# Side-chain swaps in a minibinder against YajC

The target is the preprotein translocase subunit YajC from Bacillaceae.

Target sequence: MAVVHYFEGRLLVLSRLMDEIPTAGQDIKIKGRKGKVAGVSEKGENIFHVQVTFEPVVKRQALLSDNKKKRR

Starting binder: SNYVYVILEIEKDGRPLVSMSHKSLDYVISDVKNDPDVSMAFILRVPRSRMEEWMKIAMLAGKRRDYKALERMARKAGIPIRRIDLNQ

In silico complex, binder last:
């Protein structure tokens, strides 16, 4: 049983008590966001940091904003 | 500060999840309410030195579905606890 701290880049997303430690390549879902484990690092006794890469969200409005390009 | 939040969430299928957070109570409450998979949660404000102890207590309570015991234990230990019920 271990405490796992999940990170997206440098951002701490979630800290959770886990019976089993995630492995690289594993699919995960955190608070409705789907992603994959990018890496696992042991930081202390029963303390792990897990890097997560979340699936991108395709937003049509965001693409339109990029295409129109705000006046700078 | 010297406190953290320990959160027991019960998913709609009955699965217990235990998390901890250093963020504000308002943030933690919002995070719980915005999770579409959660049916109920308990938020405990525990001394940082007792975090792991209370995470284990919360997980056991969740696995046994014995929330009254969790509330009773927290009250006896002086640990503030809040229950959040979400809809069916």
């Amino acid at each position: 049983m271990a405490v796992v701290h999940y990170f997206e880049g440098r951002l701490l997303v979630l800290s959770r008590l886990m019976d089993e430690i995630p492995t690289a390549g594993q699919d995960i879902k955190i608070k409705g966001r789907k992603g994959k484990v990018a890496g696992v690092s042991e930081k202390g006794e029963n303390i792990f940091h897990v890097q997560v890469t979340f699936e991108p969200v395709v937003k049509r409005q965001a693409l339109l904003s990029d295409n129109k390009k705000k006046r700078r | 500060s010297n406190y953290v939040y320990v959160i027991l969430e019960i998913e709609k299928d009955g699965r217990p999840l235990v998390s901890m957070s250093h963020k504000s109570l308002d943030y933690v409450i919002s995070d719980v309410k915005n999770d579409p998979d959660v049916s109920m949660a308990f938020i405990l404000r525990v001394p940082r030195s007792r975090m792991e102890e209370w995470m284990k207590i919360a997980m056991l309570a969740g696995k046994r579905r014995d929330y009254k015991a969790l509330e009773r234990m927290a009250r006896k230990a002086g640990i503030p606890i809040r229950r959040i019920d979400l809809n069916q």

All structures and binding outcomes here are a model's in silico predictions, not measurements.

## Strand 2 and its neighbour

The first design, E9A+L17D, is strongly disfavored by the calculation relative to the parent sequence, meaning the best design so far (here, the starting binder). Binder Glu9, on strand 1, forms a salt bridge with target Lys31, while binder Leu17, on strand 2, only grazes target Arg16. The variant has no reliable bound model. Alanine cannot keep the bridge and aspartate replaces a hydrophobic side chain with a charge, so either swap could be responsible.

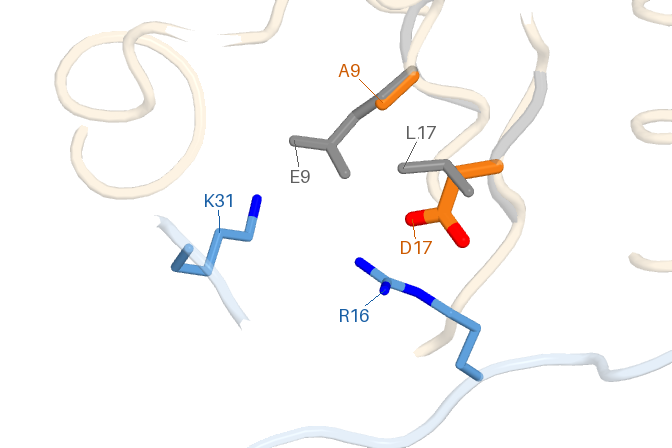
E9A+L17D overlaid on the parent pose near target Arg16 and Lys31, with old side chains in gray, new ones in orange and target residues in blue. Dashes in these pictures mark polar contacts in a single prediction; some don't hold up in repeat predictions, and the text doesn't count them.

For V18I alone, the predicted effect is negative. Binder Val18 packs against target Leu17 and shares a backbone hydrogen bond with it, as paired strands do. Isoleucine keeps the β-branching and adds just one carbon, yet the model cannot place this design with confidence. A plausible reading is that there is little spare room here.

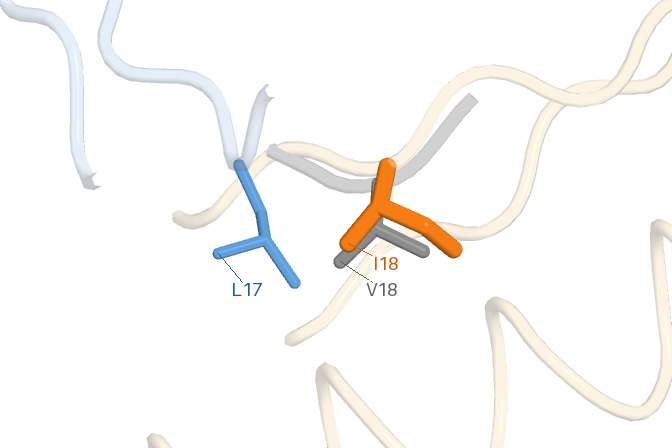
The V18I swap beside target Leu17.

Combining L17I+V18F has a strongly negative predicted effect. In the parent sequence, these adjacent strand residues brush target Arg16 and pair with target Leu17, respectively; afterwards, no dependable complex emerges. A phenyl ring may crowd binder position 18, although its effect cannot be separated from the new branching next door.

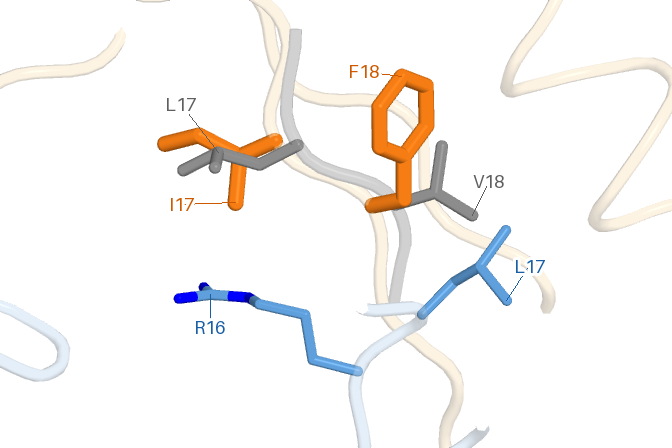
L17I+V18F superimposed on the parent pose, with target Arg16 and Leu17.

The calculation heavily disfavors L17E on its own. Binder Leu17 lies at the edge of target Arg16, so glutamate might look like a natural salt-bridge partner, but the model finds no convincing arrangement. Leucine's hydrophobic bulk may matter more than its light contact suggests. A nearby opposite charge does not guarantee a useful pair.

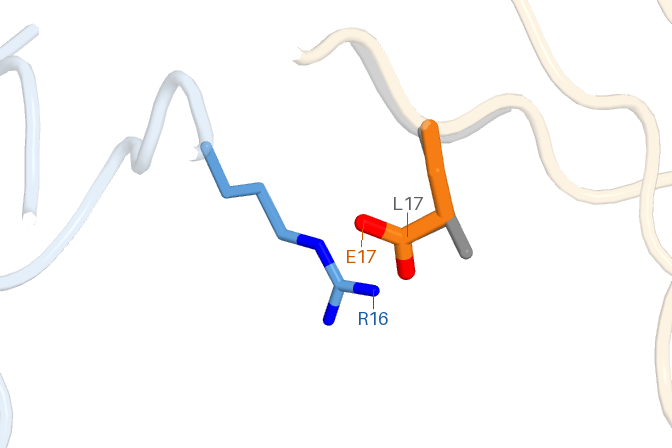
The L17E swap next to target Arg16.

## The helices and the strand edge

With D31Y+M55W, the predicted effect is large and negative. Binder Asp31, on helix 1, rests against target Lys31 and pairs with its charge, while Met55, on binder helix 2, packs against target Leu17. Both become bulky aromatics, and the binding mode becomes uncertain. The lost charge or crowding by tryptophan could explain this, and this design alone cannot distinguish them.

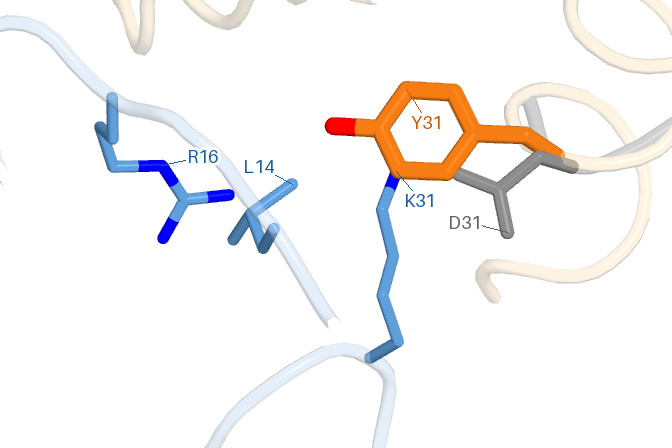
D31Y laid onto the parent pose among target Leu14, Arg16 and Lys31.

K23R+M55V is also sharply disfavored. Binder Lys23 sits in a loop with no lasting target contact, whereas Met55 reaches target Leu17. The variant cannot be docked reliably. Valine is shorter than methionine and less comfortable in a helix, which makes it the likelier cause, though the loop swap is not ruled out.

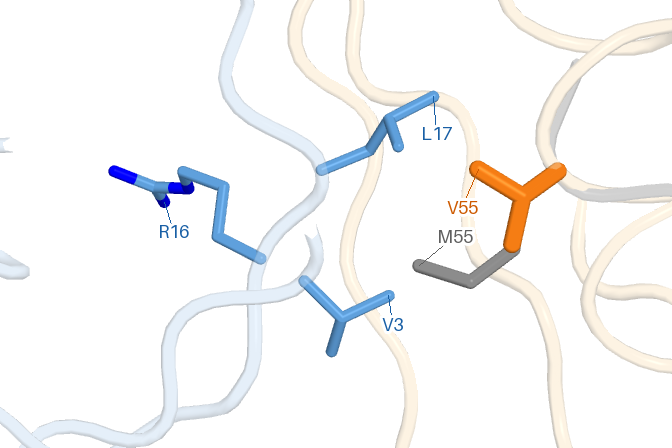
M55V on the parent pose, facing target Val3, Arg16 and Leu17.

The predicted effect of M20H+K63N is strongly negative. Binder Met20, on strand 2, lies against target Ser15 and hydrogen-bonds to it backbone to backbone. Binder Lys63, on helix 2, forms a salt bridge with target Asp19. No trustworthy pose shows the new contacts, but a short, neutral asparagine cannot preserve that ion pair, whereas histidine could in principle keep the backbone bond.

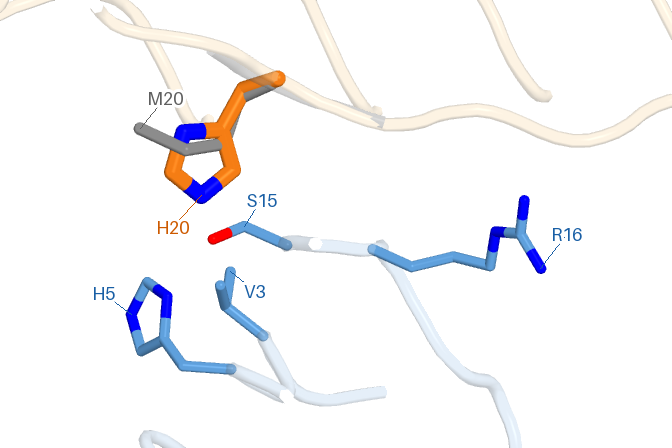
M20H overlaid on the parent pose near target Val3, His5, Ser15 and Arg16.

E52L+K63R is favored by the calculation and becomes the parent sequence. On binder helix 2, Glu52 has no persistent partner, while its replacement, Leu52, lightly touches target Val3 and Leu17. Binder Arg63 keeps the salt bridge to target Asp19. Elsewhere, binder Asp31 stops packing against target Lys31 but retains its charge pairing. The gain could come from extra hydrophobic coverage, from arginine's broader hydrogen-bonding group, or from both.

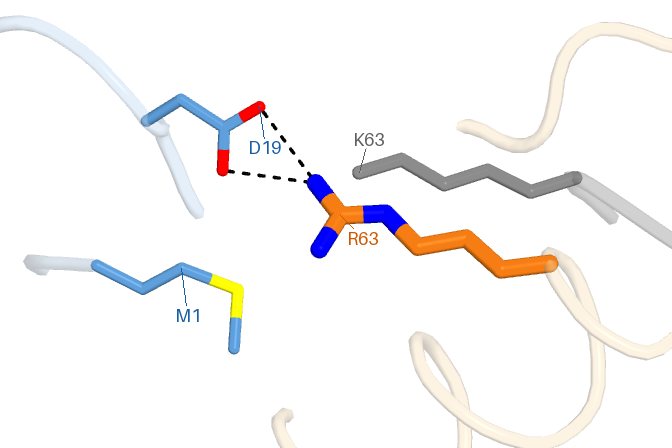
The K63R swap with target Met1 and Asp19.

Taken alone, D31Y is predicted to be roughly neutral, so aspartate stays. The binder gives up a salt bridge to target Lys31, and the tyrosine instead packs against target Leu14 and Lys31. The new packing apparently offsets the lost charge pair. This points toward tryptophan as the trouble in D31Y+M55W, although the parent sequence has since changed.

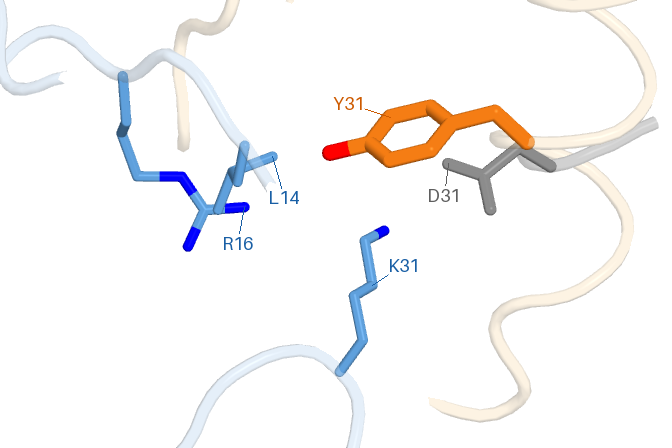
The D31Y swap beside target Leu14, Arg16 and Lys31.

A large negative effect is predicted for D31M+M55E. The swaps remove the binder's acidic Asp31 from beside target Lys31 and put a charge where Met55 meets target Leu17, leaving no well-defined complex. Since position 31 can lose its charge to tyrosine at little cost, the more likely problem is a carboxylate against a hydrophobic surface.

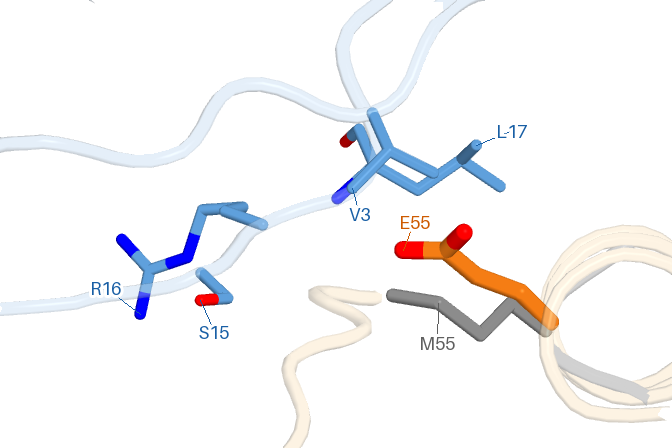
M55E placed on the parent pose, with target Val3, Ser15, Arg16 and Leu17.

## Around target Leu17

The calculation strongly disfavors V18W+L52Y. Binder Val18 and Leu52 both approach target Leu17, the former closely and the latter lightly, with Leu52 also grazing target Val3. With rings at both positions, the model cannot settle on a placement. Overfilling this space could push the paired strands apart.

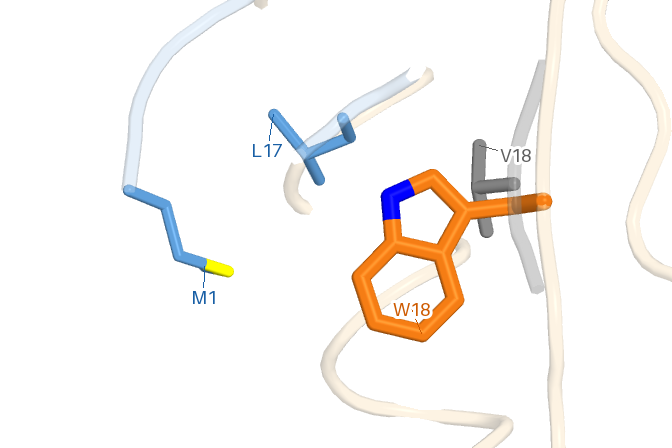
V18W superimposed on the parent pose near target Met1 and Leu17.

V18F+L52Y, with a smaller ring at position 18, is heavily disfavored too. The same contacts with target Leu17 and Val3 are at stake, and again no credible pose results. Every enlargement of binder Val18 ranks below its parent sequence, consistent with a size limit, but the shared tyrosine could also explain these two designs.

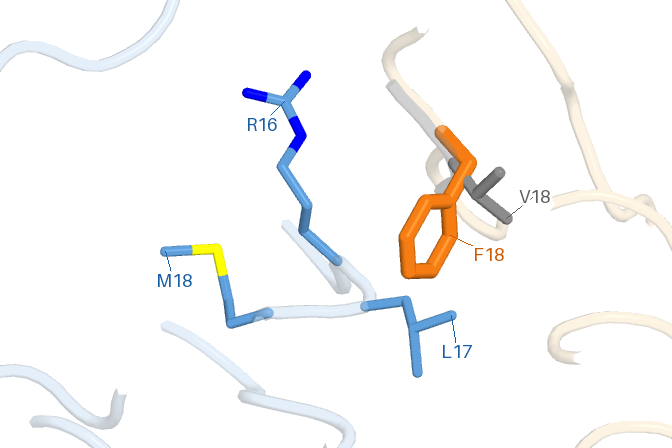
V18F laid onto the parent pose beside target Arg16, Leu17 and Met18.

## The strand pairing and the loop after helix 1

For M20H+S39A the predicted effect is positive, and both swaps carry forward. Binder His20 keeps the backbone hydrogen bond and packing that methionine makes with target Ser15. Position 39, on binder strand 3, has no consistent target contact as either serine or alanine. The contacts therefore do not explain the gain. Histidine's acceptance here does suggest that K63N is the costly half of M20H+K63N.

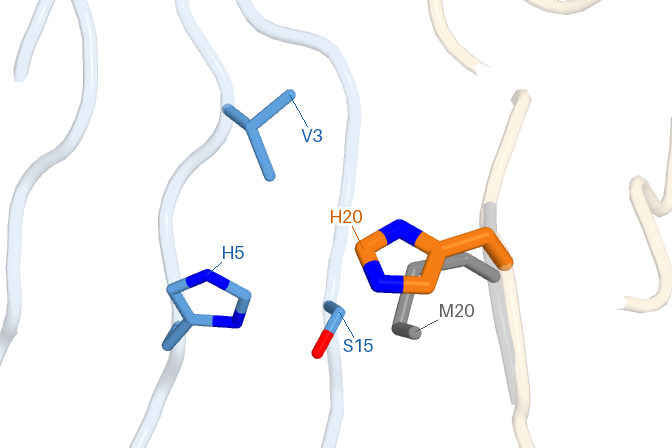
The M20H swap near target Val3, His5 and Ser15.

D37Q is strongly disfavored by the calculation. Binder Asp37 reaches from a loop to form a salt bridge with target Lys29, and with glutamine the complex is no longer predicted with confidence. Glutamine is polar but longer and uncharged, so this single swap suggests that the loop needs a short acid here.

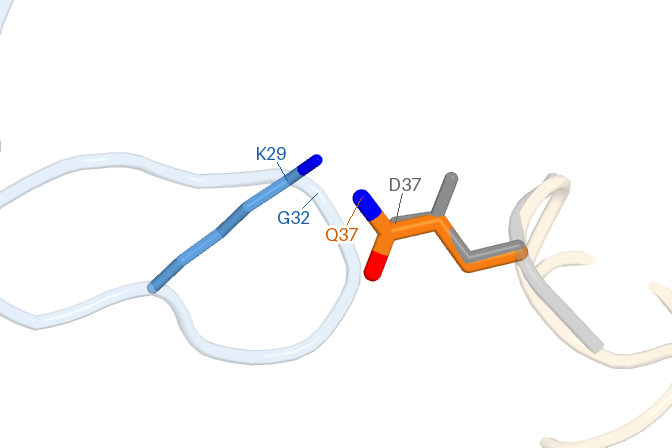
D37Q on the parent pose, with target Lys29 and Gly32.

The calculation favors S19N, which joins the parent sequence. Binder Ser19 hydrogen-bonds to target Arg16 in the starting design, but by now only skims target Leu14, Ser15 and Arg16. Asn19 packs against target Leu14 and makes a hydrogen bond to Arg16. The longer amide side chain probably spans a gap that serine bridges only marginally.

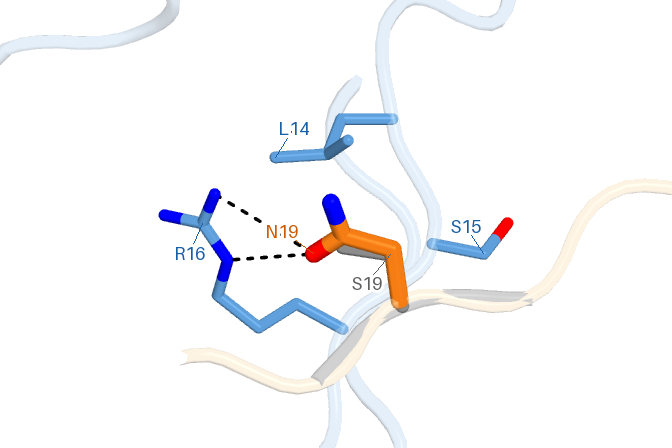
The S19N swap among target Leu14, Ser15 and Arg16.

With L17V+P36I, the predicted effect is strongly negative. In the current parent sequence, binder Leu17 packs against target Arg16, and loop residue Pro36 sits against target Gly32. Val17 keeps its contact, but Ile36 has no stable partner, and binder Glu9 loses a salt bridge to target Arg16. Proline may hold the loop in shape and leucine may help position the arginine, though neither role is isolated.

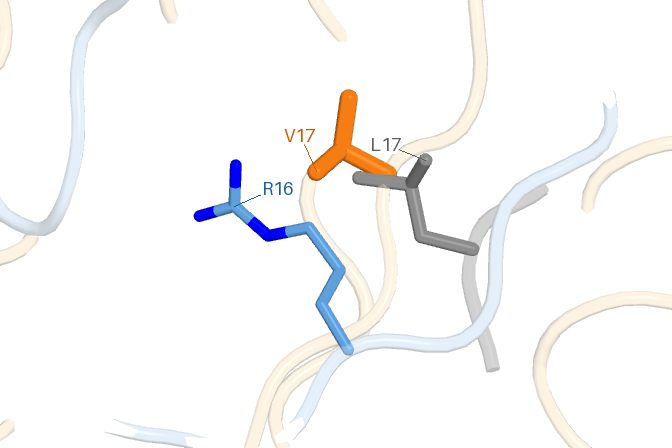
The L17V swap against target Arg16.

L17P is heavily disfavored as well. Leucine's packing against target Arg16 gives way to a complex the model cannot resolve. Proline lacks a backbone NH and fits poorly within strands, so it may distort the neighbouring stretch that pairs with the target.

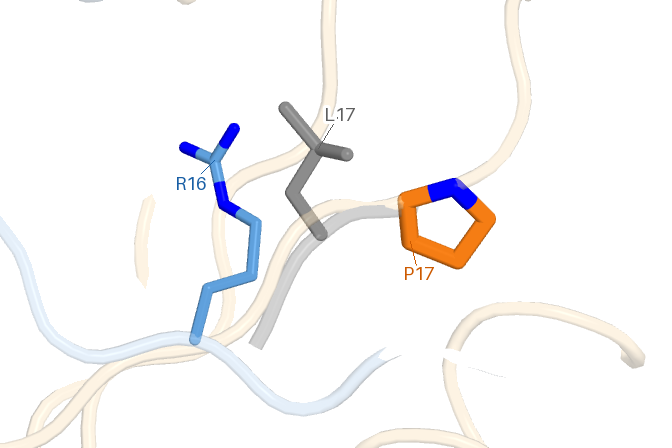
L17P overlaid on the parent pose beside target Arg16.

## The face of helix 2

K56G+M59R has a large negative predicted effect. Binder Lys56 lies against target Met1 and binder Met59 lightly touches target Leu17, while the variant yields no reliable pose. Glycine removes the packing side chain and tends to loosen helices, and arginine brings charge toward a hydrophobic patch. Either could account for the drop.

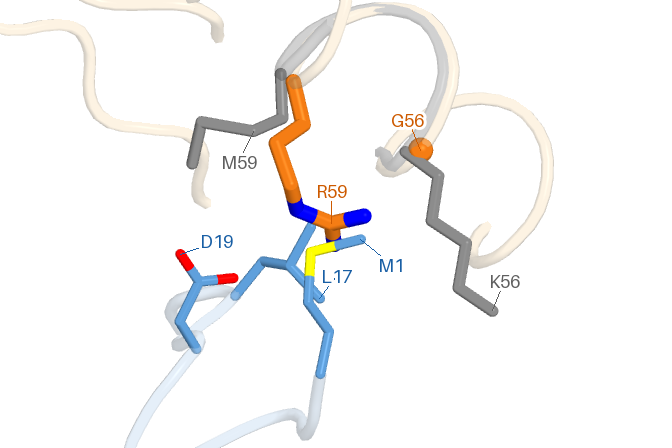
K56G+M59R on the parent pose, with target Met1, Leu17 and Asp19.

## The whole interface

The best design of the series carries S19N+M20H+S39A+E52L+K63R. The calculation strongly favors it over the starting binder and models its interface with confidence.

Final binder: SNYVYVILEIEKDGRPLVNHSHKSLDYVISDVKNDPDVAMAFILRVPRSRMLEWMKIAMLAGRRRDYKALERMARKAGIPIRRIDLNQ

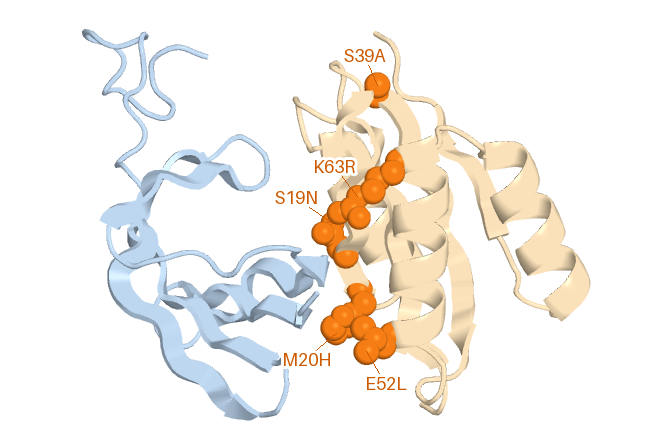
The final complex, with the target in pale blue, the binder in pale orange and side chains that differ from the start as orange spheres.

The predictions favor a binder that pairs a strand with the target, through backbone hydrogen bonds from binder positions 18 and 20 to target Leu17 and Ser15. Along that binder strand, the preferred pattern is leucine at 17, a compact valine at 18 and an asparagine at 19 that reaches target Leu14 and Arg16. Position 20 accommodates histidine or methionine. From helix 2, a flexible, hydrophobic Met55 covers target Leu17, and Lys56 meets target Met1.

Around this core, the calculation prefers complementary charges: binder Glu9 with target Arg16 and Lys31, binder Asp37 with target Lys29, and a long basic residue at binder position 63 with target Asp19. Binder position 31 is more forgiving, accepting either an acid or tyrosine against target Lys31.

On the binder, the predictions argue most directly against enlarging Val18, putting an acid or proline at 17, and neutralizing Asp37. With less certainty, because the evidence comes from paired swaps, they also discourage replacing Met55 or Pro36, removing the charge at 63, and introducing glycine at 56 or arginine at 59.